# Fitting a nanobody to a YozE SAM-like domain

A binder at this site must cover exposed leucines and tyrosines while accommodating the charged side chains beside them, on a surface that is part helix and part loop. The target is a YozE SAM-like domain-containing protein from Virgibacillus, and the binder is a nanobody. However reasonable they look, the structures and binding effects described here are computed, not measured.

Target sequence: MVIKNSATLSRDYFQSYFKLRMNTLGCSLDEARDQTYEKFFGENEERFGKATYVHFLEAYEEMSEEIDKR

Starting nanobody: QVQLVESGGGLVQPGGSLRLSCAASGSTFILLASGWYRQAPGKQRELVAHIMDDGATRYADSVKGRFTISRDNAKNTVYLQMNSLKPEDTAVYYCNEYRMSPSSYYNGNPEPYYSWGQGTQVTVSS

Predicted complex (target, then binder):
Amino acid sequence: MVIKNSATLSRDYFQSYFKLRMNTLGCSLDEARDQTYEKFFGENEERFGKATYVHFLEAYEEMSEEIDKR
Amino acid sequence: QVQLVESGGGLVQPGGSLRLSCAASGSTFILLASGWYRQAPGKQRELVAHIMDDGATRYADSVKGRFTISRDNAKNTVYLQMNSLKPEDTAVYYCNEYRMSPSSYYNGNPEPYYSWGQGTQVTVSS
């Protein structure tokens, strides 16, 4: 079942979702980001409200910075 | 608490086929991923196949081209179609599910919720 418009998803939700995709499919962070964007926001960035889209962007940026620090 | 029930295991000859089922009940958490693992006696449990909520799949190299994972959301059931079975496929097969709370109400603390079935025996023998 897919989450619908009545929920706001957190930054930590998207971080966990990126990690899940990377671990489950063996893909990169950038691949996980692109796949997540298409699934949640591809036709409508405000599907779950503006705050949710911002949380998605922040999750990617935070994880990207963690990888760069290595 | 999600309850997972595997079925479809059994004894089959090499080259044969089986279809495993894993029916889920009892949870309002969002299903994000399902998988099949197997464990032969004296070995570690190993990944067989994964499927994500959007249908993307991954397979262990040893089963690619022979096994297919799929999901029927209306029946809340994940399947493993096993073709061209070999004696090396003999194991107890376990399904699992990864679920998460859908709500930002728990912001900062999303707990993954893993559920495992009890397992079903697959034996491939001449």
């Amino acid at each position: 079942m897919v989450i619908k418009n009545s929920a706001t998803l957190s930054r930590d939700y998207f971080q966990s979702y990126f990690k899940l995709r990377m671990n489950t499919l063996g893909c990169s962070l950038d691949e996980a980001r692109d796949q997540t964007y298409e699934k949640f926001f591809g036709e409508n960035e405000e599907r779950f409200g503006k705050a949710t889209y911002v949380h998605f962007l922040e999750a990617y940026e935070e994880m990207s910075e963690e990888i760069d620090k290595r | 608490q999600v309850q997972l029930v595997e079925s479809g295991g059994g004894l089959v000859q090499p080259g044969g086929s089986l279809r495993l089922s894993c029916a889920a009940s009892g949870s309002t958490f969002i299903l994000l991923a399902s998988g099949w693992y197997r464990q032969a006696p004296g070995k570690q449990r190993e990944l067989v196949a994964h499927i994500m909520d959007d249908g993307a799949t991954r397979y262990a190299d040893s089963v690619k081209g022979r096994f297919t994972i799929s999901r029927d959301n209306a029946k809340n059931t994940v399947y493993l179609q096993m073709n061209s079975l070999k004696p090396e496929d003999t194991a107890v097969y376990y399904c699992n599910e990864y679920r998460m709370s859908p709500s930002s109400y728990y912001n900062g603390n999303p707990e993954p919720y893993y559920s495992w079935g009890q397992g079903t025996q697959v034996t491939v023998s001449s």

Numbering is sequential along each chain and follows no antibody scheme. All three binding loops, CDR1 to CDR3, touch the target. Each design makes replacements in the reference, the best nanobody so far, and is compared with it.

## CDR2 and its neighboring loops

What do Ile30Met, Asp54Glu and Ala56Trp do together? In the starting nanobody, Ile30 rests on target Ile3, Asp54 forms a salt bridge with target Arg21, and Ala56 lies against target Leu25.

Result: The combination is predicted to weaken binding. No reliable placement of the nanobody emerges, so contacts cannot show which replacement is responsible.

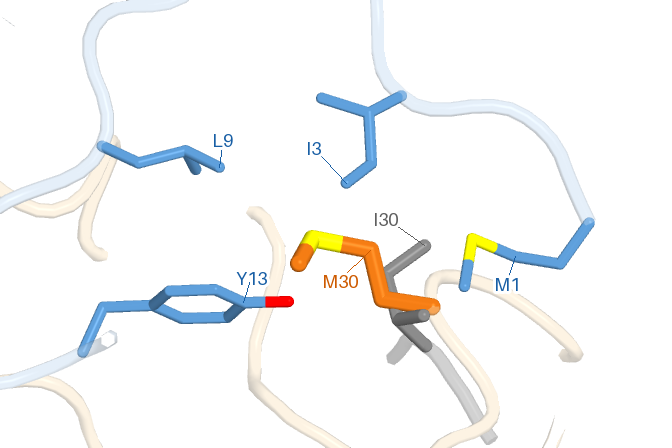
Ile30Met near target Met1, Ile3, Leu9 and Tyr13, with the old side chain gray, the new one orange and target residues blue. The close-ups each come from a single predicted structure, whose polar contacts are dashed; a bond that most other predictions lack is treated as absent in the text.

What happens with Ala56Tyr, Ser103Gly and Gly108Asp? Ala56 meets target Leu25, while in CDR3 Ser103 has no steady partner and Gly108 grazes target Ser10 and Asp12.

Result: This design is predicted to strengthen binding and becomes the reference. Tyr56 spans target Leu25 and Gln35, and binder Tyr106 gains contact with target Thr8. Contacts at 103 and 108 stay as they were. The ring at 56 plausibly covers surface beyond alanine's reach, although the CDR3 replacements may also contribute.

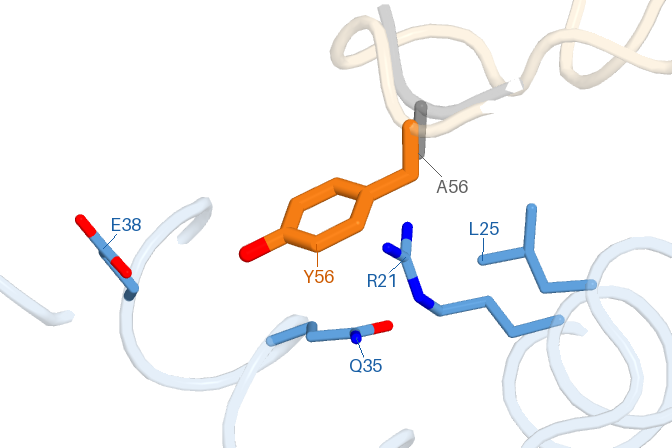
Ala56Tyr beside target Arg21, Leu25, Gln35 and Glu38.

How does the interface respond to Met52Leu, Tyr56Ile and Tyr106Ile? Met52 sits among target Tyr17, Leu20, Arg21 and Leu25. Tyr56 covers target Leu25 and Gln35, and Tyr106 meets target Thr8.

Result: Binding is predicted to weaken greatly, and the modelled complex is uncertain. Branched side chains may fit poorly where a flexible methionine and flat rings sit, but the effects cannot be separated.

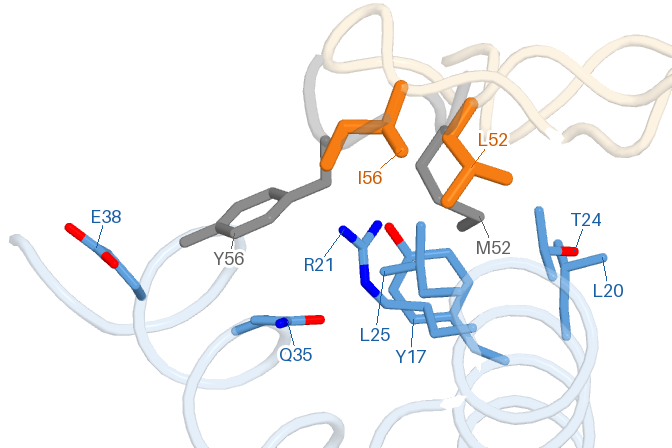
Met52Leu and Tyr56Ile amid target Tyr17, Leu20, Arg21, Leu25 and Gln35.

What follows from Tyr56Gly, Asn107Gly and Pro110Val? Tyr56 lies on target Leu25 and Gln35, Asn107 brushes target Ser10, and Pro110 rests against target Asp12.

Result: These replacements are predicted to weaken binding. Gly56 hardly reaches target Leu25, Gly107 has no lasting contact, and binder Tyr105 loses its packing against target Leu9 and its backbone hydrogen bond with target Ser10. These losses apparently outweigh new contacts from Val110 to target Tyr13 and from binder Asp53 to target Arg21.

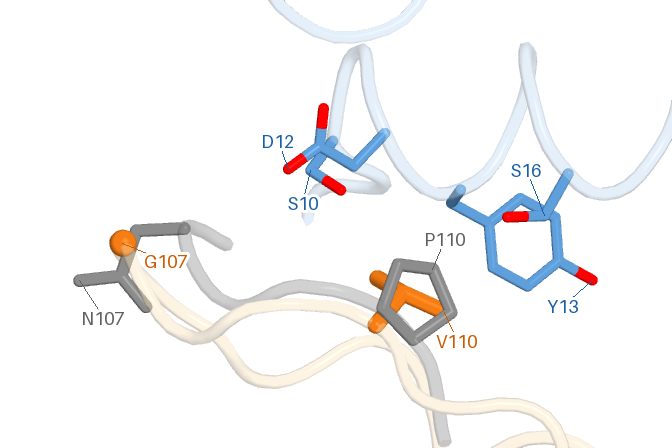
Pro110Val and Asn107Gly with target Ser10, Asp12, Tyr13 and Ser16.

## Around the target's N-terminal loop

What is the effect of Ser104Gly with Asn107Ser? Both old residues lightly touch target Ser10, and Ser104 also grazes target Tyr13.

Result: The pair is predicted to strengthen binding, and both replacements enter the reference. Ser107 makes a backbone hydrogen bond to target Ser10, while Gly104 remains in light contact. Packing is lost between binder Leu32 and target Tyr17, and between binder Ala33 and target Leu20. Glycine permits unusual backbone angles and may help the loop form the new bond, but neither replacement is tested alone.

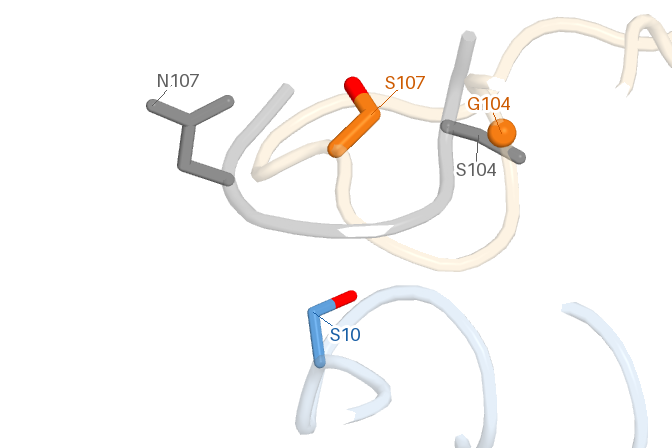
Asn107Ser and Ser104Gly near target Ser10, with the old binder laid onto the new pose.

How do Ile30Leu and Asp108Asn fare? In this reference, Ile30 has no steady target contact, and Asp108 sits close to the like charge of target Asp12.

Result: Predicted binding weakens. Leu30 reaches target Met1, and neutral Asn108 just brushes target Asp12. Adding a contact and removing a repulsion both look helpful, so the contacts do not explain this outcome.

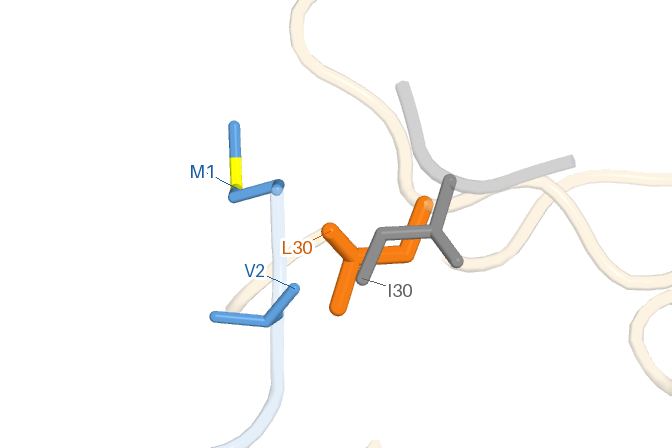
Ile30Leu next to target Met1 and Val2.

What if Ala33Gly accompanies Gly104Ser, which restores the starting serine? Ala33 grazes target Thr24, and Gly104 lightly meets target Ser10 and Tyr13.

Result: The design is predicted to weaken binding sharply, with no dependable bound arrangement. Earlier references accommodate Ser104, which suggests that the trouble lies in a looser CDR1 backbone at Gly33 or in the combination.

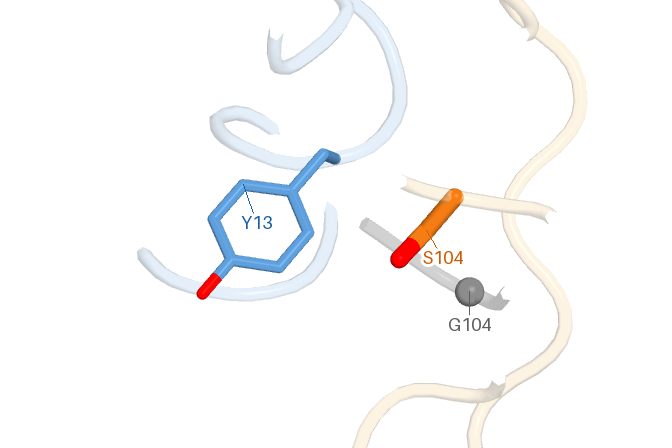
Gly104Ser beside target Tyr13.

## The helical face and CDR3

What do Tyr56Thr, Arg58Lys and Tyr106Met change? Tyr56 covers target Leu25 and Gln35. Arg58 also lies on that leucine and hydrogen-bonds to the backbone of target Asn23, while Tyr106 runs along target Ala7, Thr8 and Leu9.

Result: Together they are predicted to weaken binding severely, leaving the nanobody's position unresolved. Removing two rings and arginine's flat guanidinium group may disturb separate patches at once, though no single replacement can be blamed.

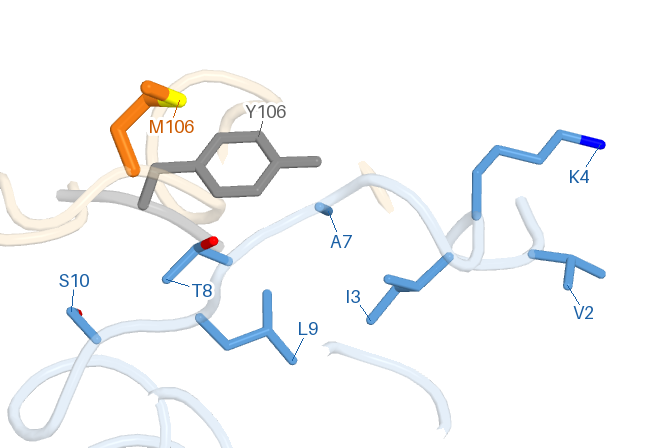
Tyr106Met along the target loop containing Ala7, Thr8, Leu9 and Ser10.

Where does Tyr56Phe with Tyr98Thr lead? Tyr56 contacts target Leu25 and Gln35, and Tyr98 in CDR3 leans on target Leu20.

Result: Binding is expected to weaken. Both new residues keep those partners, while binder Ile30 gains target Met1 and binder Tyr106 loses target Thr8. The cost could come from the missing hydroxyl at 56 or the smaller surface at 98, and the contacts do not settle which.

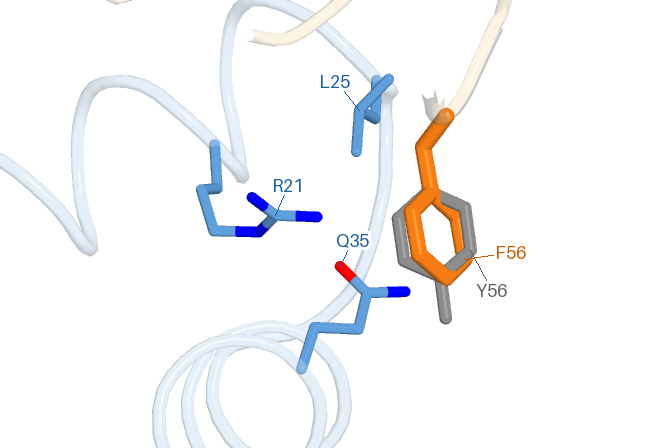
Tyr56Phe with target Arg21, Leu25 and Gln35.

Does Pro112Ile make a difference? This CDR3 proline has no consistent contact with the target.

Result: The replacement is predicted to strengthen binding and joins the reference. Ile112 only skims target Ser16, which explains little. Releasing proline's backbone constraint may let CDR3 settle more favorably.

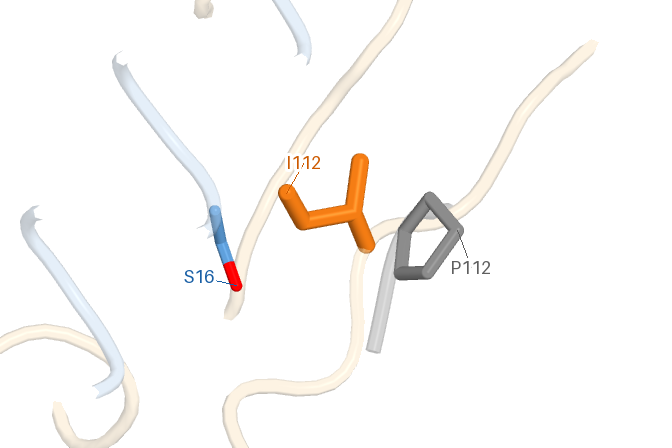
Pro112Ile near target Ser16.

What comes of Tyr98Pro and Tyr105Arg? Tyr98 rests on target Leu20. Tyr105 nestles among target Val2, Ile3, Leu9 and Tyr13, and its backbone hydrogen-bonds to that of target Ser10.

Result: A large weakening of binding is predicted. The nanobody shifts, and Arg105 holds no steady contact, although Pro98 still meets target Leu20. Binder Asp53 loses target Tyr17, and binder Tyr106 loses target Ala7. New contacts from binder Arg58 to target Asn23 and from binder Met100 to target Ser16 do not compensate. A charge probably suits the largely nonpolar patch poorly, and proline may also distort CDR3.

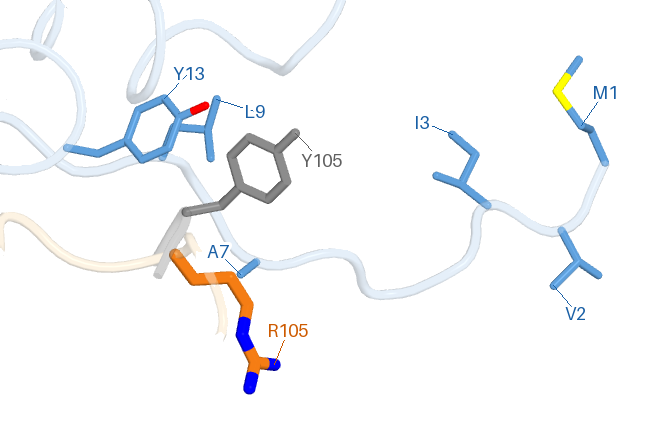
Tyr105Arg among target Val2, Ile3, Leu9 and Tyr13.

## Individual side chains across the interface

How does Asp53Lys affect the complex? Asp53 lies against target Tyr17, hydrogen-bonds to it, and forms a salt bridge with target Lys39.

Result: This charge reversal is predicted to weaken binding greatly, and no trustworthy complex emerges. Lysine's charged amine cannot accept a hydrogen bond and would face another positive charge, so attraction probably turns into repulsion.

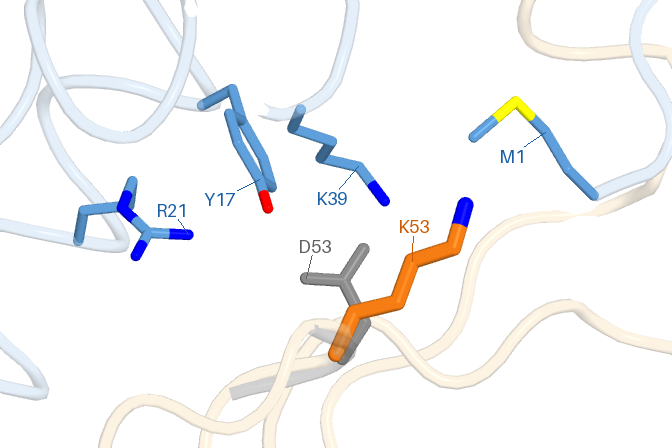
Asp53Lys laid onto the earlier design's pose, with target Met1, Tyr17, Arg21 and Lys39.

What does Tyr56Gly do alone? The reference tyrosine stretches across target Leu25 and Gln35.

Result: Removing the side chain is predicted to weaken binding. Gly56 keeps only a faint contact with target Leu25. Because nothing else is replaced, this supports a role for the tyrosine's packing, although added backbone flexibility could matter too.

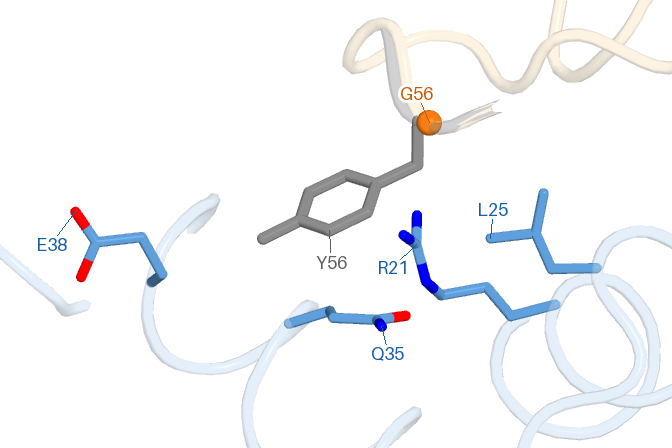
Tyr56Gly facing target Arg21, Leu25, Gln35 and Glu38.

What about Tyr106Val? The ring lies along target Ala7, Thr8 and Leu9.

Result: With valine here, binding is predicted to weaken. Val106 merely grazes target Thr8 and Ser10. Binder Tyr105 gains target Met1, while binder Ile30 loses target Val2. Valine is hydrophobic but seems too short to cover this stretch of loop.

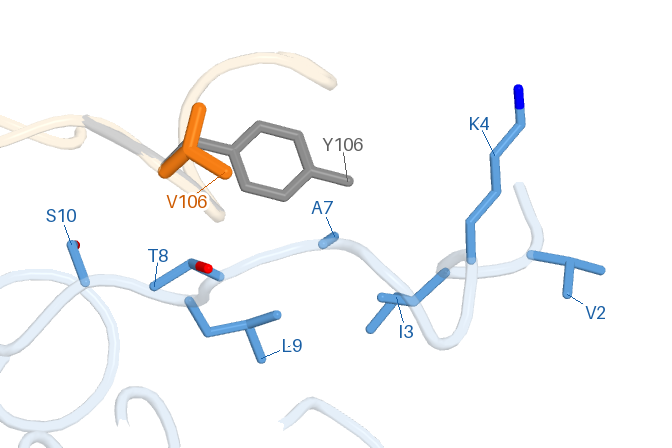
Tyr106Val beside target Ala7, Thr8, Leu9 and Ser10.

How does Tyr56Ser compare with the reference? It exchanges the phenol lying on target Leu25 and Gln35 for a small side chain that also carries a hydroxyl.

Result: Serine is predicted to weaken binding. Ser56 hydrogen-bonds to target Arg21 and still meets target Leu25, but no longer reaches target Gln35. The new bond appears to be worth less than the ring's broad contact.

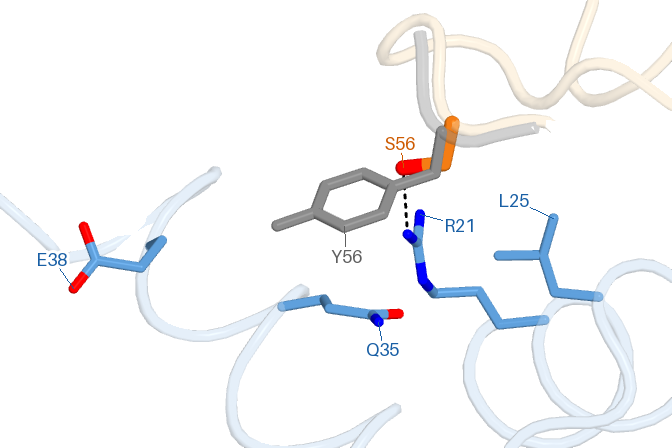
Tyr56Ser near target Arg21, Leu25, Gln35 and Glu38.

What happens with Ala33Leu? This CDR1 alanine lightly touches target Leu20 and Thr24.

Result: The replacement is predicted to weaken binding by a wide margin, and the nanobody cannot be placed reliably. Leucine may crowd a tight space. Since the design containing Gly33 also fares badly, alanine may offer a useful balance of small size and backbone restraint.

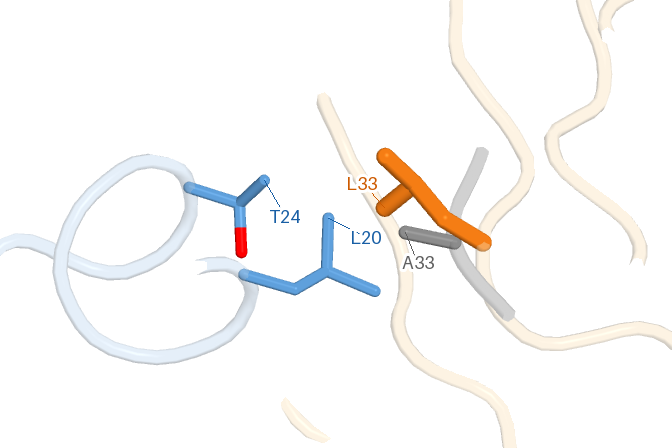
Ala33Leu opposite target Leu20 and Thr24.

## The whole interface

The best design is the reference established by Pro112Ile, which also carries Ala56Tyr, Ser103Gly, Ser104Gly, Asn107Ser and Gly108Asp. It is predicted to bind far more strongly than the starting nanobody, and its interface is modelled with confidence.

Final nanobody: QVQLVESGGGLVQPGGSLRLSCAASGSTFILLASGWYRQAPGKQRELVAHIMDDGYTRYADSVKGRFTISRDNAKNTVYLQMNSLKPEDTAVYYCNEYRMSPGGYYSDNPEIYYSWGQGTQVTVSS

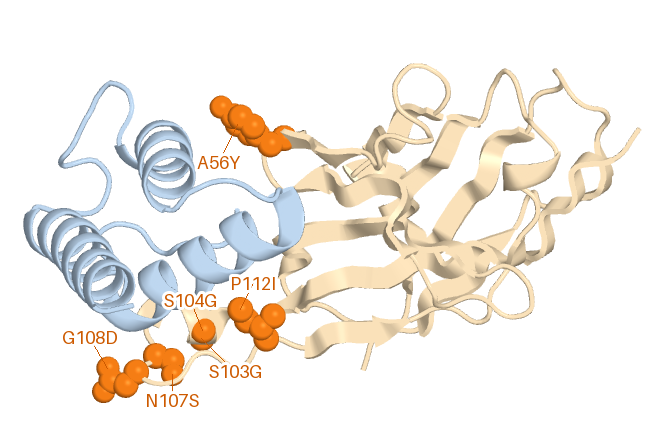
The whole final complex, with the target pale blue, the binder pale orange and side chains that differ from the start as orange spheres.

On the target's helices, the predictions favor nonpolar coverage bordered by complementary charge. Single replacements support an acidic binder Asp53 facing target Tyr17 and Lys39, a broad Tyr56 over target Leu25 and Gln35, and a small Ala33. The best design also keeps Leu32, Met52 and Tyr98 around target Leu20, His50 against target Thr24, and Asp54 paired with target Arg21, although their separate contributions are untested.

Along the target's N-terminal loop, the predictions favor aromatic rings at binder positions 105 and 106, with the cleaner evidence for Tyr106. Binder Gly104 and Ser107 are favored as a pair, accompanied by a backbone hydrogen bond to target Ser10. Further along CDR3, isoleucine is preferred to proline at 112.

The predictions argue against a positive charge at binder position 53, bulk at 33, and small side chains at 56 or 106. Less certainly, because they are tried together, they also discourage proline at 98 and arginine at 105.